Mutating a minibinder against SSCRP protein

The target was SSCRP protein from Sordariomycetes.

Target sequence: MKFGTLAVTVSSLTAVSGSPIEKREVGGVLICTGANATGDCVYKKYELNKCQQLEPPFLANASTFAPDGDAFACYPRVMDCGGICTSPTGCTFGQVDFGYEHKFNLSAIQWNTLIRSFDCFEKQA

Starting binder: YEEEYEKYVDEGDMEEFLKMGENMSVEEMMEIFQRVMKRTKDEEKKEKMLDYFMEFLKMKREQ

Co-folded model of the target and the binder:
Amino acid sequence: MKFGTLAVTVSSLTAVSGSPIEKREVGGVLICTGANATGDCVYKKYELNKCQQLEPPFLANASTFAPDGDAFACYPRVMDCGGICTSPTGCTFGQVDFGYEHKFNLSAIQWNTLIRSFDCFEKQA
Amino acid sequence: YEEEYEKYVDEGDMEEFLKMGENMSVEEMMEIFQRVMKRTKDEEKKEKMLDYFMEFLKMKREQ
Repeated sequence: MKFGTLAVTVSSLTAVSGSPIEKREVGGVLICTGANATGDCVYKKYELNKCQQLEPPFLANASTFAPDGDAFACYPRVMDCGGICTSPTGCTFGQVDFGYEHKFNLSAIQWNTLIRSFDCFEKQA
Repeated sequence: YEEEYEKYVDEGDMEEFLKMGENMSVEEMMEIFQRVMKRTKDEEKKEKMLDYFMEFLKMKREQ
């Protein structure tokens, strides 16, 4: 006999208004070996506030580094994740965001052979 | 889709460009974009094509 007592699975759909955690905790970045988004490319949504290690073919070989939105910015770095900054000119050339002038041509600032890692952070208003 | 990419960029019709991209993956649009970029010689048009591609990425991120 099929008289399973139906444990009422309470479908408590939690009202999820104001739960933008996923959207705020990732940042999409286009990384290419060539300038102007040429060559090998990868596009991923990267976790914010976490070091991201570049892998071949992109390791020390990225000429395009382009965040996909205005809500976050990234800091490309010359050392691997966990590395110590010893560069006399700094270990990042600065903030890269959606509007960064050289995001499609890092050779213009001579960084196209230097980036080994990066991390991204939500922008402060 | 390559011809449509070029058409929307030439016309300055960002709305229709993004509408075309709503049903496309990032990988699909990137392939189209790279093909159009390879055959485009005008540097000003290449900059617009890059701008349009980045707006597509922004749209996909925000969705």

All structures and binding effects here were computed, and would need experiments to confirm them.

1. The first round combined Gln34Pro/Lys60Glu/Arg61Ile. Binder Gln34 had hydrogen-bonded to the target's Ala37 backbone, Lys60 had grazed its Lys45, and Arg61 had bonded to its Val26 backbone while resting against its Asp68. The set was predicted to be very harmful and was dropped. No reliable binding mode emerged. Proline may have disrupted helix 3, and isoleucine could not replace arginine's hydrogen bond, but the effects were not separated.

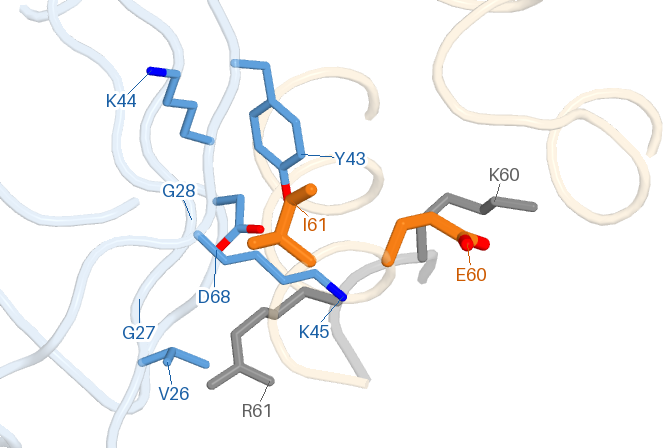
Arg61Ile and Lys60Glu overlaid on the earlier pose near target Val26, Lys45 and Asp68, with old side chains gray, new ones orange and target residues blue. These views use one predicted model apiece and draw its polar contacts as dashes; some don't hold up in repeat predictions, and the text doesn't count them.

2. Met54Arg changed a helix 4 residue that lay against target Ala66, Phe98 and Phe104. Predicted binding diminished sharply, so methionine stayed. The variant could not be placed with confidence, probably because a charge is costly to bury in such a nonpolar patch.

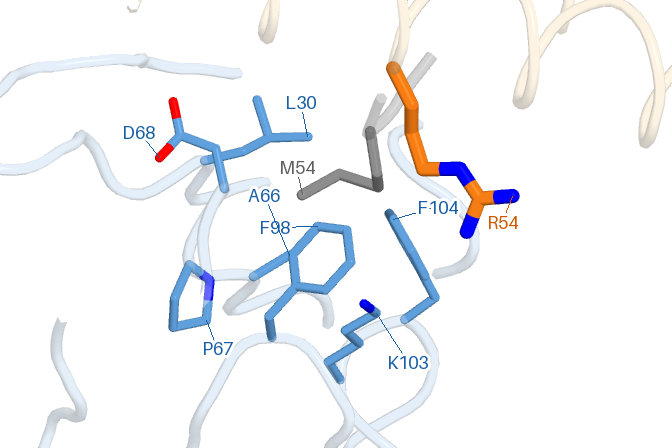
Met54Arg beside target Ala66, Phe98 and Phe104.

3. Lys58Asp reversed a charge on helix 4, where lysine had formed a salt bridge with target Asp70 and touched target Phe98. By the score, this was far inferior to the starting design, which remained the running best. The pose became uncertain, plausibly through repulsion from target Asp68 and Asp70.

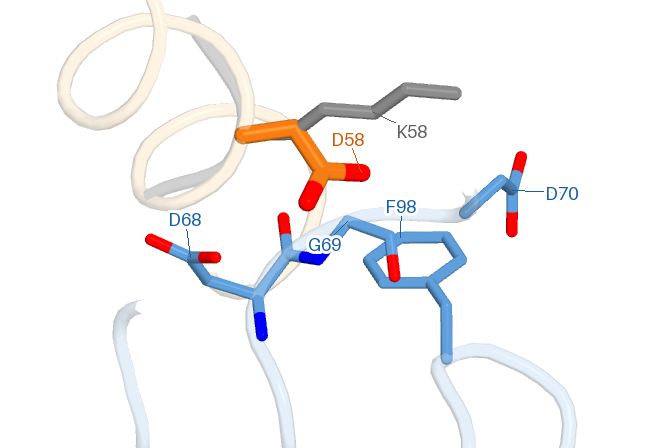
Lys58Asp overlaid on the earlier pose near target Asp68, Asp70 and Phe98.

4. Phe53Leu replaced a helix 4 ring that sat against target Leu30. It was predicted to boost binding greatly and became the running best. Leucine only brushed target Leu30 and Ala37, while binder Gln34 gained contact with target Thr38 and binder Lys58 lost its salt bridge. The smaller side chain may have let the helices settle better against the target. The bridge was evidently dispensable, suggesting that round 3 had suffered more from the added acid.

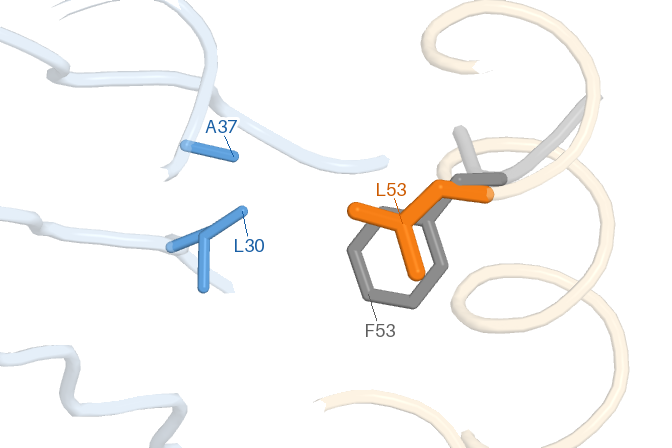
Phe53Leu beside target Leu30 and Ala37.

5. Met30Leu altered a helix 3 residue touching target Leu30 and Cys41. The mutation was predicted to be harmless but offered no gain, and was not kept. Leucine reached the same two partners, so either nonpolar chain seemed adequate.

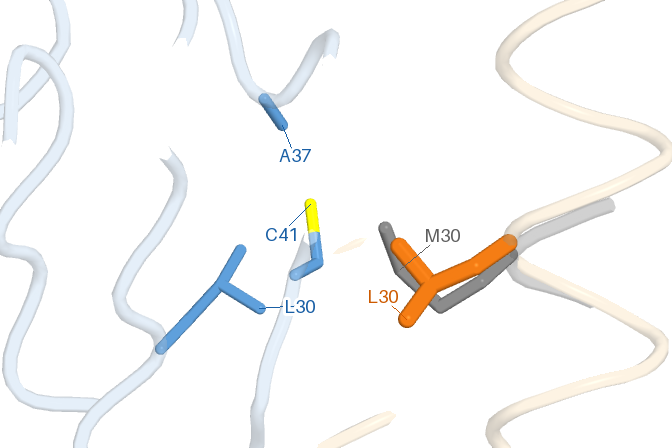
Binder Met30Leu beside target Leu30, Ala37 and Cys41.

6. Next came Lys46Arg/Leu50Arg/Arg61Ile, all on helix 4. Binder Lys46 had skimmed target Asn36, Leu50 had nestled against target Asn36 and Phe104, and Arg61 had contacted target Lys45 and formed a salt bridge with target Asp68. The variant was far inferior by the score and was discarded. It had no dependable pose. Putting a charge beside the target's Phe104 and removing the bridge were both plausible causes.

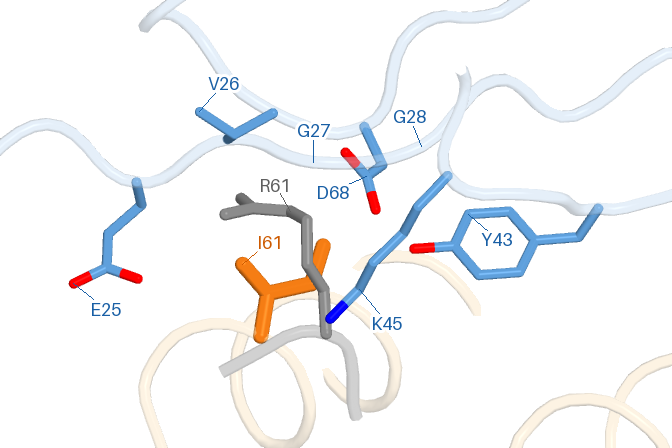
Arg61Ile near target Tyr43, Lys45 and Asp68.

7. Met30Arg/Leu50Phe/Arg61Tyr replaced the binder's contacts with target Leu30 and Cys41, Asn36 and Phe104, and Lys45 and Asp68, respectively. Together they were predicted to diminish binding severely, and the running best stood. No convincing complex was found. A charge at a nonpolar site, extra bulk or the missing salt bridge could each have contributed.

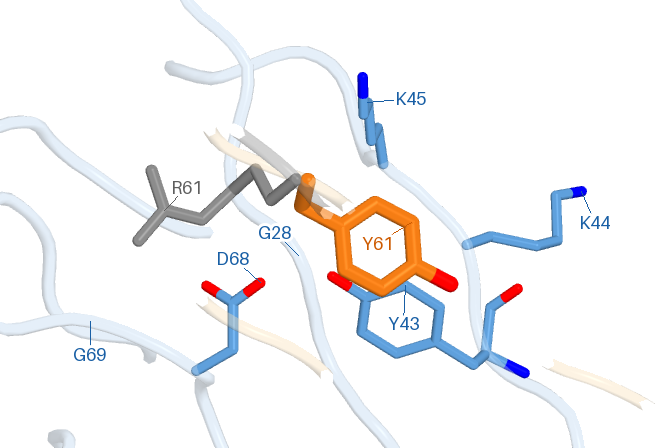
Arg61Tyr overlaid on the earlier pose near target Tyr43, Lys45 and Asp68.

8. Tyr1Pro changed the binder's first residue, in a loop with no lasting target contact. It was superior by the score and was carried forward with Phe53Leu. Proline made no lasting contact either, so direct contacts did not explain the gain.

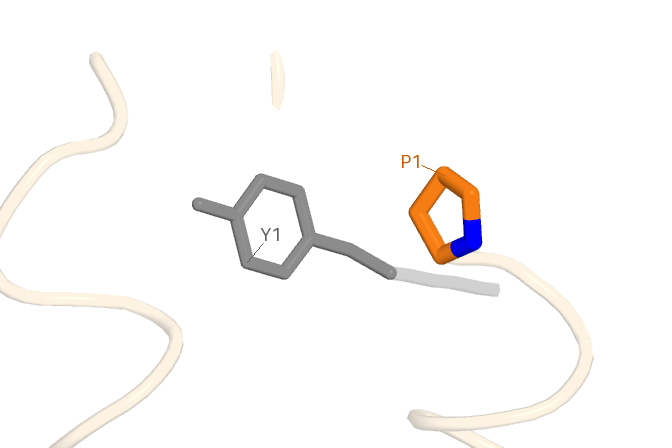
Tyr1Pro, with no target residue close enough to show.

9. Leu50Arg/Lys58Pro/Arg61Leu returned to helix 4. Binder Leu50 had lain against the target's Asn36 and Phe104, Lys58 had lightly touched its Tyr43 and Asp68, and Arg61 had met its Gly27, Tyr43 and Lys45 while pairing with its Asp68. Predicted to be very harmful, the combination was rejected. Its placement was unreliable, perhaps because it joined a buried charge, a proline within a helix and a lost salt bridge.

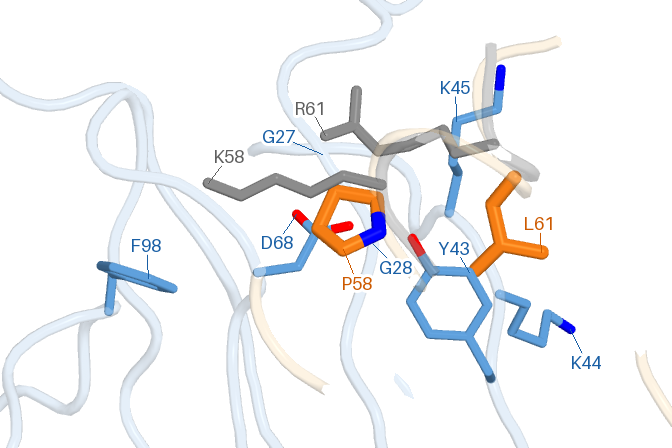
Arg61Leu and Lys58Pro overlaid on the earlier pose near target Tyr43, Lys45, Asp68 and Phe98.

10. Leu50Phe was tried alone, at the position facing target Asn36 and Phe104. Predicted binding diminished greatly, and leucine was retained. The variant found no clear pose although the site stayed hydrophobic, which suggested that the ring was too bulky or wrongly shaped. This mutation might have been enough to spoil round 7.

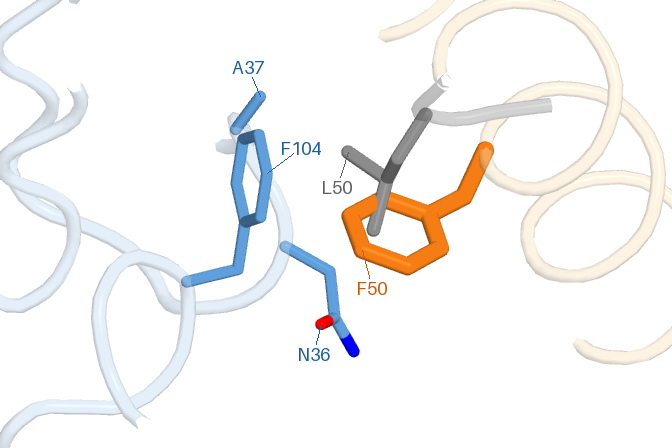
Leu50Phe beside target Asn36, Ala37 and Phe104.

11. Leu50Met/Leu57Trp/Arg61Lys changed the leucine beside target Phe104, the arginine paired with target Asp68, and binder Leu57 on helix 4, which touched target Leu30 and Tyr43 and made a backbone hydrogen bond to the latter. The result was far inferior by the score and was set aside. No trustworthy pose remained. Because charge and nonpolar character were preserved, size and shape probably mattered, though no single mutation could be blamed.

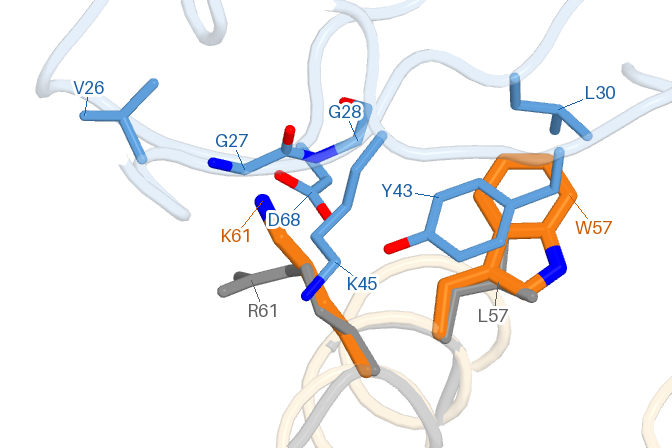
Arg61Lys and Leu57Trp overlaid on the earlier pose near target Leu30, Tyr43 and Asp68.

12. Phe33His swapped a helix 3 ring resting on target Asn36 and Ala37. Predicted binding was essentially unchanged, as was the running best. Histidine kept the contact with target Ala37 and hydrogen-bonded to the target's Asn36 backbone, while binder Met30 also reached target Ala37. The new bond may only have repaid the cost of taking a polar ring out of water.

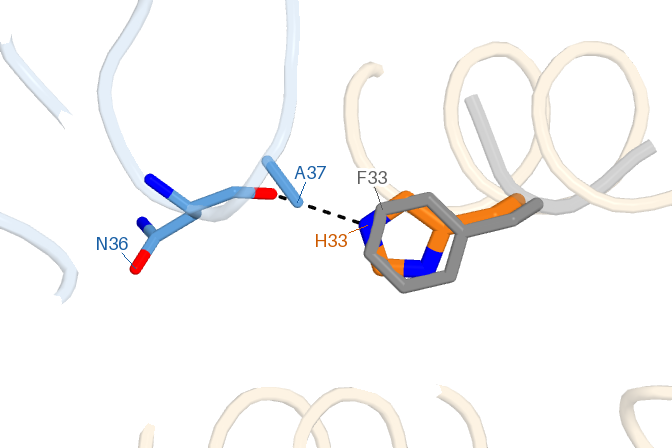
Phe33His beside target Asn36 and Ala37.

13. Met30Leu was tried again, now that the methionine rested only on target Cys41. It came out about level by the score and was not adopted. Leucine held that contact, and binder Arg61 gained a backbone hydrogen bond to target Lys45, apparently of little net value.

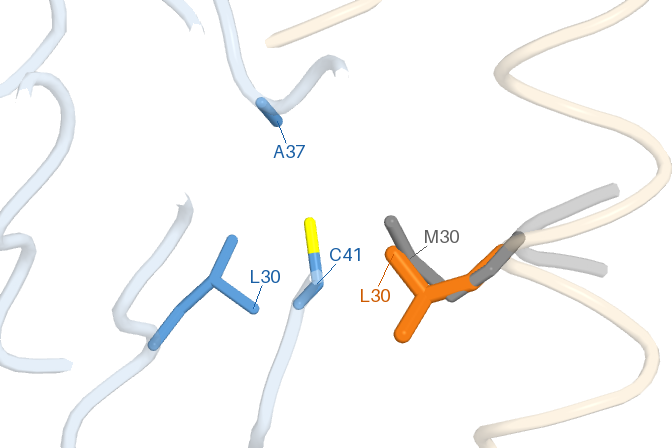
Binder Met30Leu near target Leu30, Ala37 and Cys41.

14. Phe33Tyr added a hydroxyl to the ring lying against target Asn36 and Ala37. This was predicted to be harmless but no help, so the running best stood. Like histidine, tyrosine bonded to the target's Asn36 backbone and touched its Ala37. The site seemed to accept several kinds of ring.

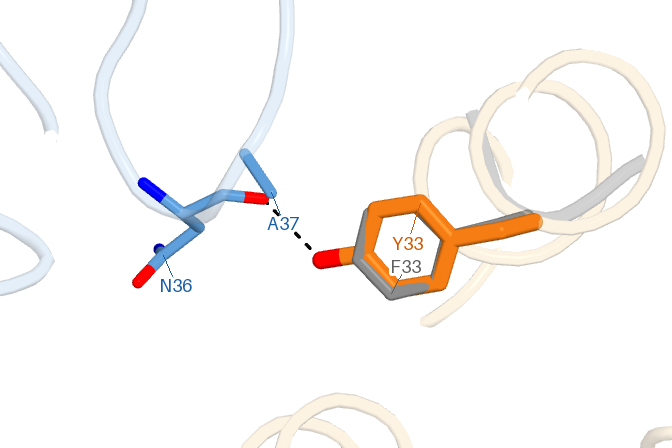
Phe33Tyr beside target Asn36 and Ala37.

15. Met30Leu/Phe33His/Tyr52Phe changed the methionine on target Cys41, the ring on target Asn36 and Ala37, and a helix 4 tyrosine with no persistent target contact. The trio was predicted to be helpful and became the running best. Leucine kept the contact with target Cys41, histidine bonded to the target's Asn36 backbone and touched its Ala37, and binder Phe52 stayed off the interface. The first two mutations had been neutral separately, so the gain may have come from Tyr52Phe, never tested alone, or from the combination.

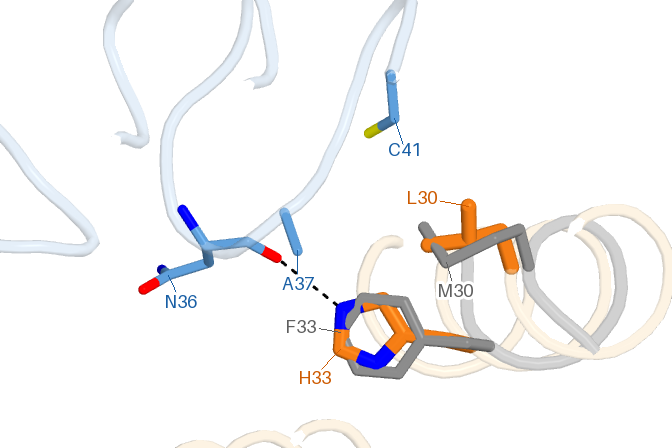
Phe33His and Met30Leu beside target Asn36, Ala37 and Cys41.

16. Leu57Glu put an acid where leucine had contacted target Leu30 and Tyr43. It was predicted to diminish binding greatly and was not kept. Glutamate still touched target Leu30, but the packing and backbone hydrogen bond with target Tyr43 disappeared, and binder Leu30 lost target Cys41. A carboxylate probably suited this nonpolar surface poorly and disturbed the neighboring packing.

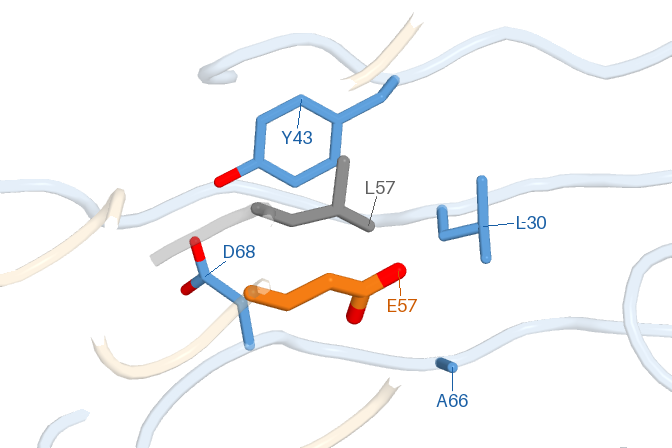
Leu57Glu beside target Leu30, Tyr43, Ala66 and Asp68.

The best design overall came from round 15 and carried Tyr1Pro/Met30Leu/Phe33His/Tyr52Phe/Phe53Leu. It was far superior to the start by the score, with a confidently predicted interface.

Final binder: PEEEYEKYVDEGDMEEFLKMGENMSVEEMLEIHQRVMKRTKDEEKKEKMLDFLMEFLKMKREQ

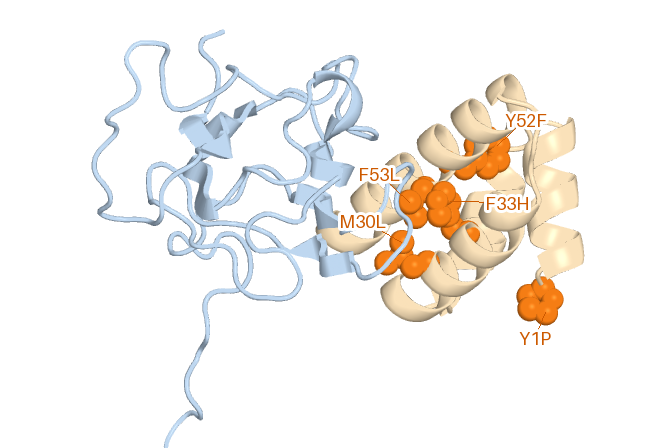
The whole final complex, with the target pale blue, the binder pale orange and side chains that differ from the start as orange spheres.

Against this target, the predictions favored medium-sized nonpolar side chains along binder helix 4: Leu50 on target Asn36 and Phe104, Met54 on target Ala66, Asp68 and Phe104, and Leu57 on target Leu30 and Tyr43. Leucine in place of phenylalanine at binder position 53 gave the largest predicted gain. Binder Arg61 paired with target Asp68, and every variant lacking it fared badly, although it was never mutated alone.

On helix 3, the predictions accepted leucine or methionine at position 30 against target Cys41, and histidine, tyrosine or phenylalanine at 33 against target Ala37. Binder Val26 touched target Tyr43, binder Met37 lay on target Asn36 and Thr38, and binder Gln34 hydrogen-bonded to the target backbone at Ala37 and Gly39. The predictions disfavored arginine at binder position 54, an acid at 57 or 58, and phenylalanine at 50. Prolines within the helices, arginine at 30 or 50, and tryptophan at 57 also looked risky, but were seen only in combinations.